# Fitting a minibinder to the sheet of a DUF4367 domain

The site on this DUF4367 domain-containing protein from Alicyclobacillaceae mixes aliphatic and aromatic side chains on beta strands with charged and polar groups nearby. Covering the greasy patches is favorable, but every polar group that loses its water needs another partner. A binder, here a 74-residue minibinder, has to meet both demands with one shape.

Target sequence: MQMPKEWTEAEIPEGGTLLRKETYEYQTEKGDFQIEVFENLKGEFYAIGTPQNGDKLIVYGSNLTTSRALALSVVLDKIERE

Starting binder sequence: SSKAEIAAEAIAILEEAKEKVRKAPGRLEADVPITEKGVEINLEGIEAEGEDLPEARATTIAMINSFIEALRAQ

Computed backbone of the complex, before any changes:
């Protein structure tokens, strides 16, 4: 049986990179943030957080990890430390 | 400097980092921090060698591209 059950089993044309992206809204008293978590075909994650309002140019990034929760937590921690 | 000018400068730095990753002969560079006027980006490298190096390189490049796009969206 060759029916794929996970998006990671999709056949990818040569030269392409396929990532699954999840988007989170993180609302705080100090401001609102969008956090994007990216997943590659190997089950590795990284996250990027950006403010949705304000004048500062800030991008909060995580490390690459096999834990979705850890990638998300790194960004959340960076946002709270400001 | 304007927000757009600061973003363009950060993007240029990330483009140079991307070129370094493309040219790296082996173990990829672990960290490419950019900290200037509120831009805070930590790029932690990917441990890779042998057969896994091409995929690790592609993943690192994808991470850098994601940061560039985040800067462009602001």
């Amino acid at each position: 049986m060759q029916m794929p059950k996970e998006w990671t089993e999709a056949e990818i044309p040569e030269g392409g990179t396929l990532l699954r992206k999840e988007t989170y809204e993180y609302q705080t008293e100090k401001g609102d943030f969008q956090i994007e978590v990216f997943e590659n075909l190997k089950g590795e994650f990284y996250a990027i957080g950006t403010p949705q309002n304000g004048d500062k140019l800030i991008v909060y990034g995580s490390n690459l990890t096999t834990s979705r929760a850890l990638a998300l937590s790194v960004v959340l921690d960076k946002i709270e430390r400001e | 400097s304007s927000k757009a000018e600061i973003a363009a400068e950060a993007i240029a730095i990330l483009e140079e980092a991307k070129e370094k990753v493309r040219k790296a002969p082996g173990r990829l560079e672990a960290d490419v921090p950019i900290t200037e006027k509120g831009v805070e980006i930590n790029l932690e490298g990917i441990e890779a060698e042998g057969e896994d190096l091409p995929e690790a390189r592609a993943t690192t490049i994808a991470m850098i591209n994601s940061f560039i796009e985040a800067l462009r969206a602001q």

All structures and outcomes here are computed predictions, untested by experiment. Each trial modifies the best design so far and is compared with it. Residues belong to the binder unless identified as the target's.

## Trial 1: S66L

Problem: Which direction does predicted affinity move with S66L?

Solution: Downward, so the starting design stays. Ser66, in helix 2, rests against target Phe38 and Tyr46 and hydrogen-bonds to the latter. Leucine is larger and lacks a hydroxyl, so it may fit poorly, but the variant cannot be placed reliably enough to tell.

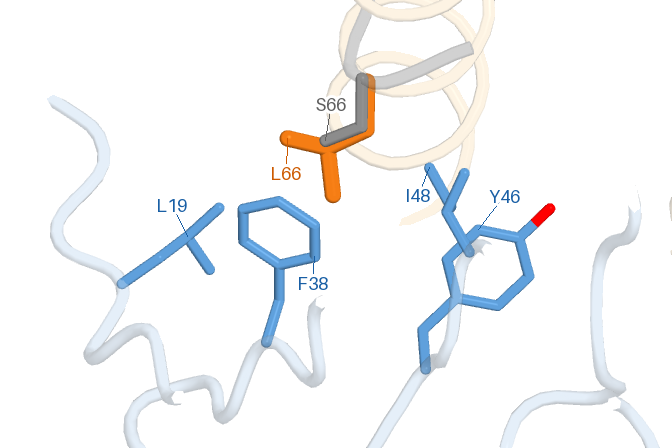
S66L beside target Leu19, Phe38, Tyr46 and Ile48, with the old side chain gray, the new one orange and target residues blue. The close-ups each come from a single predicted structure, whose polar contacts are dashed; the text counts only contacts that most of the models share.

## Trial 2: P33N and F67Y

Problem: In predicted binding, is the P33N and F67Y variant an improvement or a regression?

Solution: A large improvement, and both substitutions are carried forward. In strand 1, Pro33 has no lasting contact, whereas Asn33 meets target Tyr60 and hydrogen-bonds to target Lys78. In helix 2, Tyr67 keeps phenylalanine's contacts with target Ile48 and Gly61 and adds a hydrogen bond to the target's Ser62 backbone. The binder shifts, forming salt bridges from Arg27 to target Glu44 and from Asp31 to target Lys78. This trial alone cannot divide the credit.

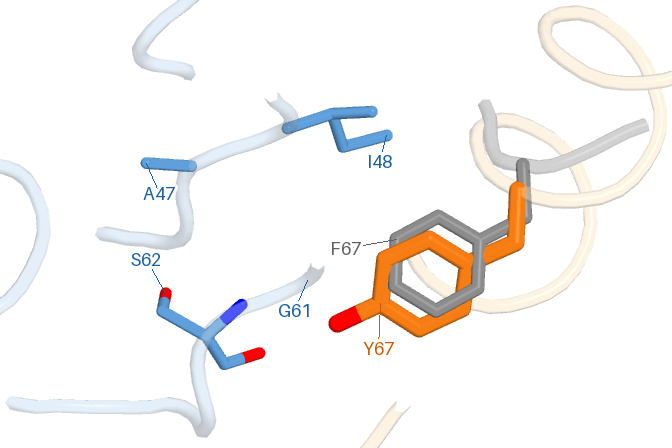
F67Y with target Ala47, Ile48, Gly61 and Ser62.

## Trial 3: I34T and D52A

Problem: Suppose I34T and D52A are swapped in. Is that an upgrade for predicted binding?

Solution: No, a downgrade. Ile34, in strand 1, lies against target Leu57 and Val59 and pairs with the latter's backbone, while loop residue Asp52 forms a salt bridge with target Lys42. Neither replacement keeps a stable contact, and the binder moves. Losing hydrophobic bulk, charge or both could be responsible.

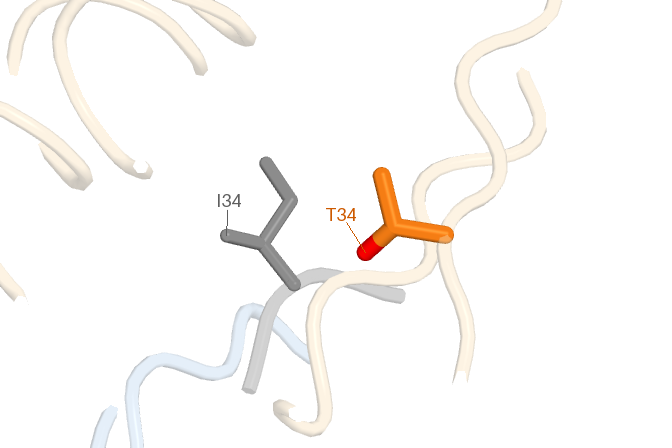
I34T, with the old binder laid onto the new pose and no target residue near enough to draw.

## Trial 4: E36D and Q74W

Problem: Do E36D and Q74W strengthen the binder's modelled hold?

Solution: No, predicted binding gets weaker. Shortening loop residue Glu36 trades a salt bridge with target Lys56 for a backbone hydrogen bond with target Leu57. At the C-terminus, Gln74 touches target Thr50 and Leu57 and hydrogen-bonds to the target's Ile58 backbone. Trp74 still touches target Leu57 but bonds to the target's Lys56 backbone instead. Either exchange may be unfavorable.

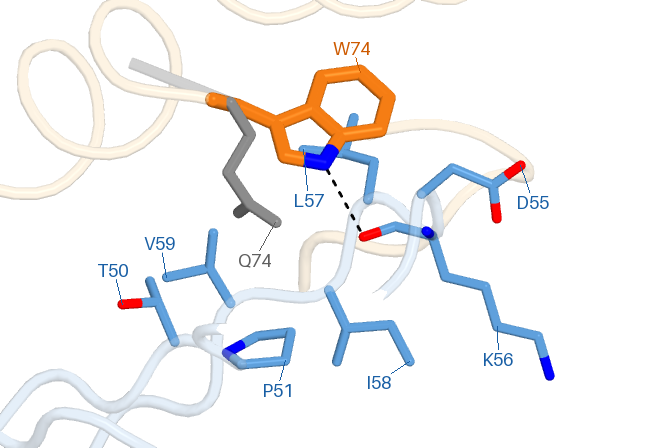
Q74W with target Thr50, Pro51, Asp55, Lys56, Leu57, Ile58 and Val59.

## Trial 5: T35N

Problem: Which way does computed affinity move with T35N?

Solution: Sharply upward, and T35N joins the best design so far. Thr35, in strand 1, simply leans on target Tyr60. Asn35 keeps that contact and adds a hydrogen bond, plausibly because its amide reaches farther than threonine's hydroxyl. Helix 1 also gains contacts with target Asp55, Lys56 and Leu57, although Tyr67 loses its bond to target Ser62.

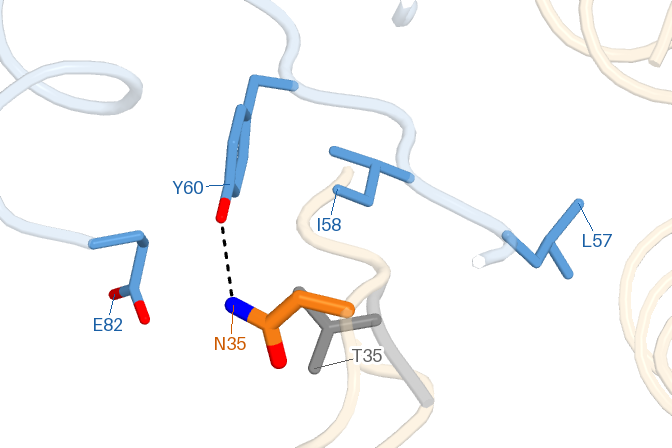
T35N with target Leu57, Ile58, Tyr60 and Glu82.

## Trial 6: E29K

Problem: Is E29K an improvement or a regression in predicted binding?

Solution: A large regression. Glu29, in strand 1, touches target Asn63 and hydrogen-bonds to the target's Leu64 backbone. Lys29 finds no steady partner, and the binder repositions, losing the Arg27 and Asp31 salt bridges and the backbone pairing of Val32 with target Gly61. Lysine's charged amine cannot accept a hydrogen bond, which may unfasten this end of the strand.

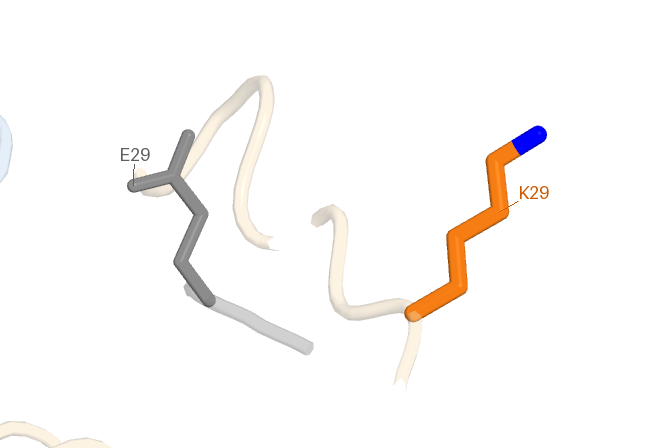
E29K, with the old binder laid onto the new pose and no target residue near enough to draw.

## Trial 7: N33P

Problem: Suppose N33P restores the original proline. Is that a predicted upgrade?

Solution: No, a large downgrade. The hydrogen bond from Asn33 to target Lys78 disappears, Pro33 makes no lasting contact, and the binder shifts. This reversal isolates the value of Asn33 over proline in the current design. Proline's constrained ring and missing backbone NH probably also suit a strand poorly.

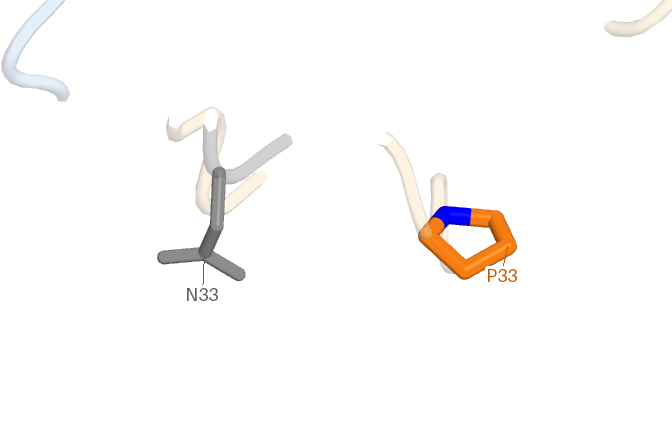
N33P, with the old binder laid onto the new pose and no target residue near enough to draw.

## Trial 8: Y67M

Problem: Does Y67M strengthen the predicted grip on the target?

Solution: No, modelled binding gets much weaker. Tyr67 spans target Ile48, Val59 and Gly61, while Met67 loses the glycine contact. Glycine has no side chain and leaves a flat opening on a sheet, which an aromatic ring probably covers better than a slender, flexible chain.

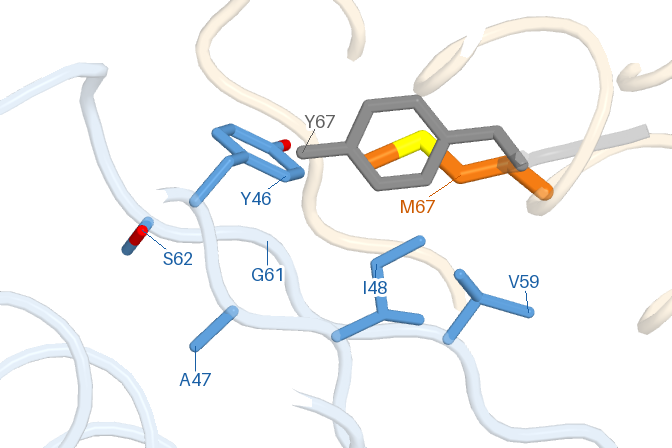
Y67M with target Tyr46, Ala47, Ile48, Val59, Gly61 and Ser62.

## Trial 9: I6L and E55Y

Problem: Where does predicted affinity go with I6L and E55Y?

Solution: Downward. In helix 1, Ile6 sits against target Leu57, which Leu6 only grazes. In helix 2, Tyr55 keeps glutamate's contact with target Lys42, reaches target Asn40 and hydrogen-bonds to the target's Leu41 backbone. Looser packing at position 6 may outweigh these gains, though the two effects are not separated.

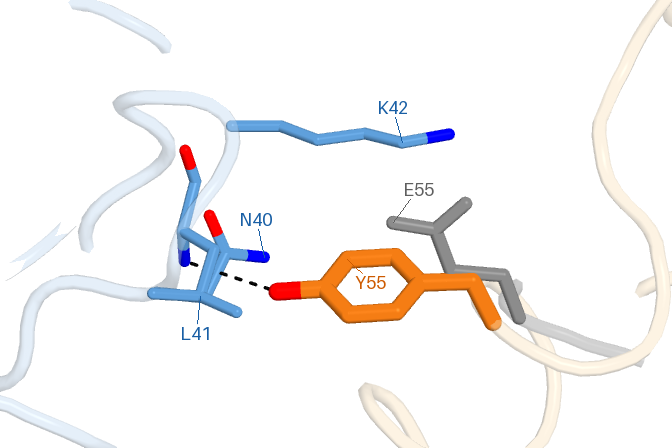
E55Y with target Asn40, Leu41 and Lys42.

## Trial 10: T59V and S66P

Problem: For computed binding, do T59V and S66P amount to an improvement or a regression?

Solution: A large regression. Both sit in helix 2. Thr59 rests on target Leu64, which Val59 merely brushes. Pro66 touches target Phe38 and Ile48 but loses serine's packing and hydrogen bond with target Tyr46. Proline may also distort the helix, although valine could share the blame.

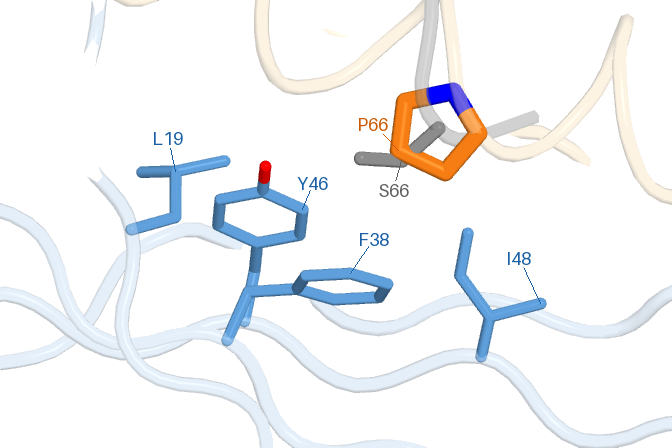
S66P with target Leu19, Phe38, Tyr46 and Ile48.

## Trial 11: N33V and M63A

Problem: Suppose N33V and M63A go in together. Would predicted binding get an upgrade?

Solution: No, a downgrade. Val33 touches target Tyr60, Lys78 and Glu82 but lacks asparagine's hydrogen bond to that lysine. In helix 2, Ala63 still meets target Tyr46, with less surface than methionine offers. A nonpolar group beside charged ones may be costly, as may the smaller side chain.

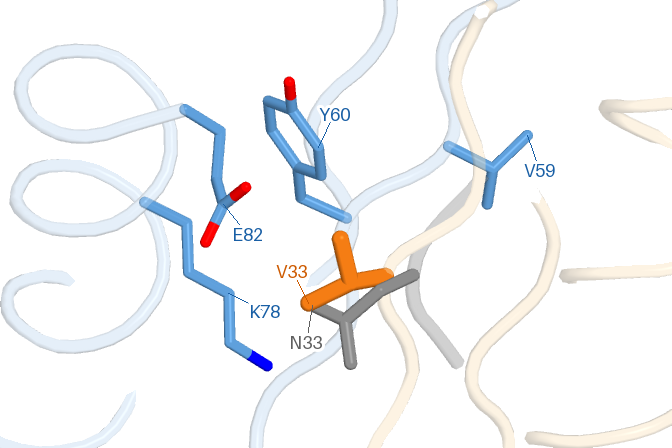
N33V with target Val59, Tyr60, Lys78 and Glu82.

## Trial 12: I34W

Problem: Does I34W strengthen the modelled attachment?

Solution: No, predicted binding gets far weaker. Trp34 loses isoleucine's packing against target Leu57 and Val59, along with the backbone pairing, and the binder settles differently. Since the smaller, polar threonine also loses these contacts, the position seems to need hydrophobic character at a particular size.

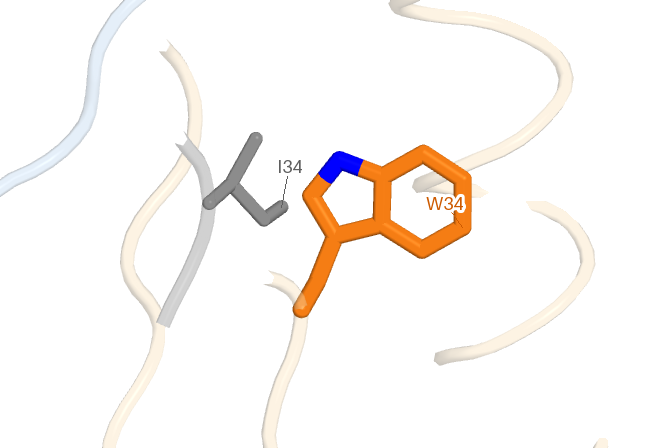
I34W, with the old binder laid onto the new pose and no target residue near enough to draw.

## Trial 13: I6K and E36R

Problem: Which direction does expected affinity take with I6K and E36R?

Solution: Downward. Arg36 removes the proximity of like charges between Glu36 and target Glu82, yet gains no stable partner. Lys6 only skims target Leu57, where isoleucine fits closely, and Arg27 and Glu29 lose contacts too. Poorer hydrophobic packing is a plausible cause, but neither substitution is tested alone.

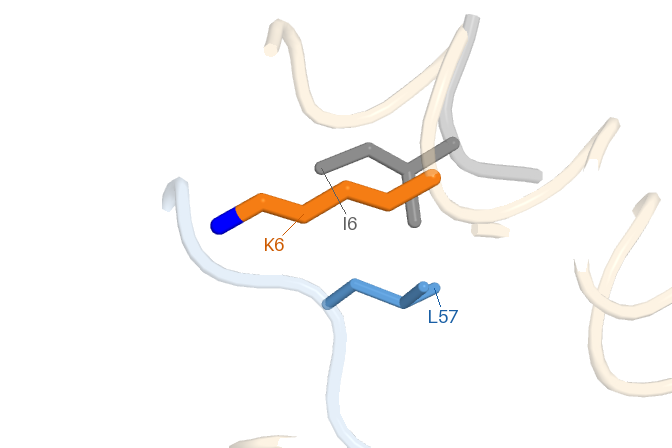
I6K with target Leu57.

## Trial 14: E55R

Problem: In predicted binding, is E55R an improvement or a regression?

Solution: Neither; it performs on par and is not carried forward. Glu55 touches target Lys42, whereas Arg55 has no consistent contact. The salt bridge from Glu51 to that lysine also goes, as does the hydrogen bond from the Ala62 backbone to target Tyr46. These interactions apparently contribute little here.

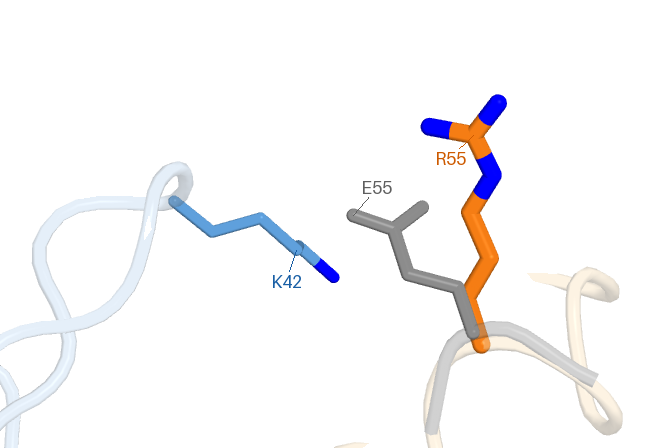
E55R with target Lys42.

## Trial 15: K3E

Problem: Suppose K3E is swapped in. Is it an upgrade for computed binding?

Solution: No, a downgrade. Lys3, in helix 1, lies along target Asp55, Lys56 and Leu57. Glu3 gains a hydrogen bond to the target's Leu57 backbone but leaves the aspartate, perhaps through charge repulsion. The binder shifts, pairing Gly38 and Glu40 with the target's Val59 backbone while Arg27 and Glu29 lose contacts.

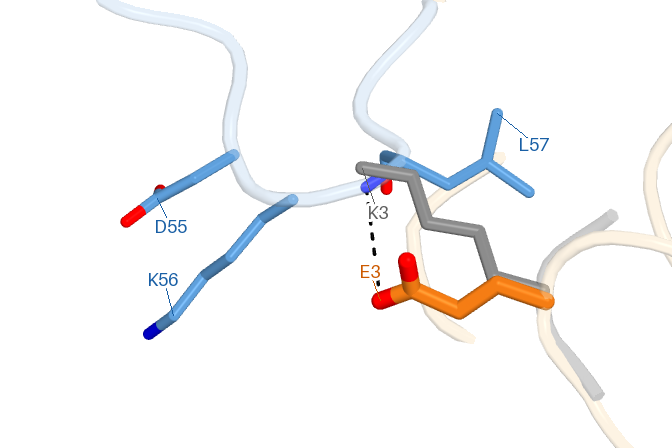
K3E with target Asp55, Lys56 and Leu57, the old binder laid onto the new pose.

## Trial 16: Q74I

Problem: Does Q74I strengthen the predicted hold?

Solution: No, computed binding gets much weaker. Gln74 touches target Thr50, Pro51 and Leu57 and hydrogen-bonds to the target's Ile58 backbone. Ile74 keeps only the leucine contact. Tryptophan loses the same hydrogen bond, suggesting that glutamine's reach and polar tip matter more here than hydrophobic bulk.

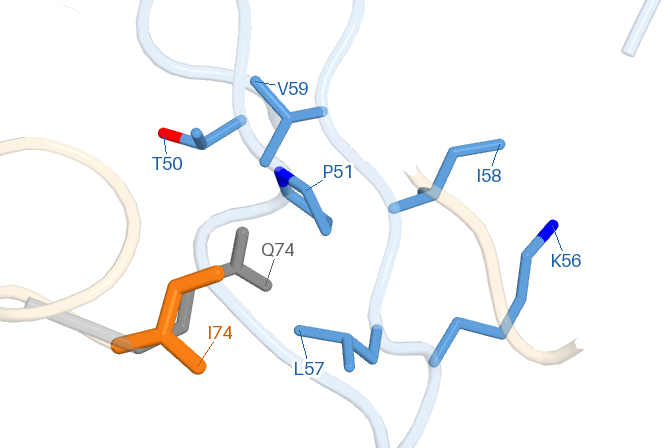
Q74I with target Thr50, Pro51, Lys56, Leu57, Ile58 and Val59.

## Trial 17: Y67Q

Problem: Which way does modelled affinity move with Y67Q?

Solution: Steeply downward. Like methionine, Gln67 retains target Ile48 and Val59 but loses tyrosine's contact with target Gly61. The binder also moves, and helix 1 gives up contacts. The missing ring is again a likely cause, possibly compounded by placing an amide against hydrophobic side chains.

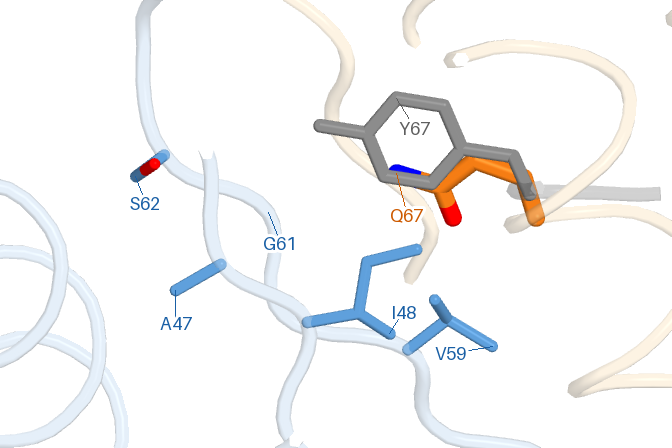
Y67Q with target Ala47, Ile48, Val59, Gly61 and Ser62.

## Trial 18: E55K and Y67F

Problem: Is the E55K and Y67F variant a predicted improvement or regression in binding?

Solution: A regression. Lys55 hardly reaches target Lys42, which glutamate contacts. Phe67 still covers target Ile48 and Gly61 but loses target Val59 as the binder shifts. Arginine's tolerance at position 55 casts suspicion on Y67F, without isolating it. The contacts do not explain why the hydroxyl would matter, since Tyr67 makes no hydrogen bond to the target in the best design so far.

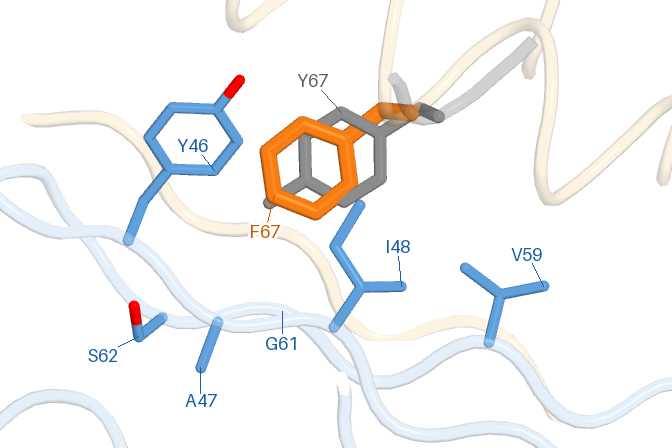
Y67F with target Tyr46, Ala47, Ile48, Val59, Gly61 and Ser62.

## The resulting design

The overall best design carries P33N, T35N and F67Y. It is predicted to bind far better than the starting design, and its interface is modelled with confidence.

Final sequence: SSKAEIAAEAIAILEEAKEKVRKAPGRLEADVNINEKGVEINLEGIEAEGEDLPEARATTIAMINSYIEALRAQ

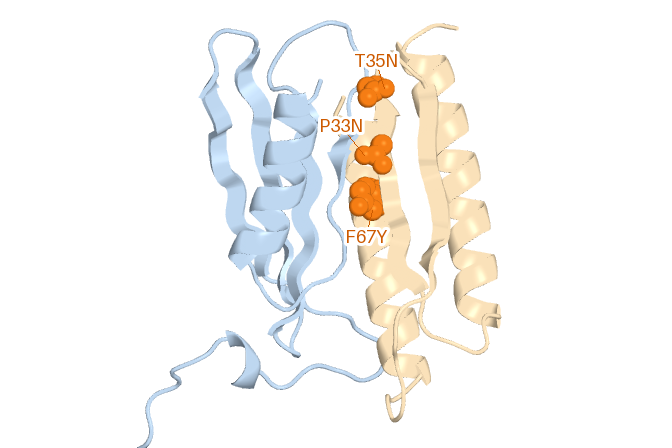
The whole final complex, with the target pale blue, the binder pale orange and side chains that differ from the start as orange spheres.

## What this target wants from a binder

The predictions favor a binder strand that extends the target's sheet, with Val32 and Ile34 pairing with the backbones of target Gly61 and Val59. Position 34 suits a medium-sized, branched hydrophobic side chain. Around it, polar groups find specific partners: Glu29 with the target's Leu64 backbone, Asp31 and Asn33 with target Lys78, and Asn35 with target Tyr60.

Beyond the strand, they favor an aromatic ring at position 67, probably tyrosine, over target Ile48, Val59 and Gly61, and glutamine at 74 reaching the target's Ile58 backbone. Small, polar Ser66 appears to suit target Tyr46, while Lys3 and, less certainly, Ile6 help cover target Leu57. Position 55 seems more forgiving.

The predictions argue against proline at 33, tryptophan at 34, flexible replacements for the ring at 67, hydrophobic residues at 66 or 74, and charge reversal at 3 or 29. New contacts elsewhere generally fail to compensate when the binder's first strand loses its partners.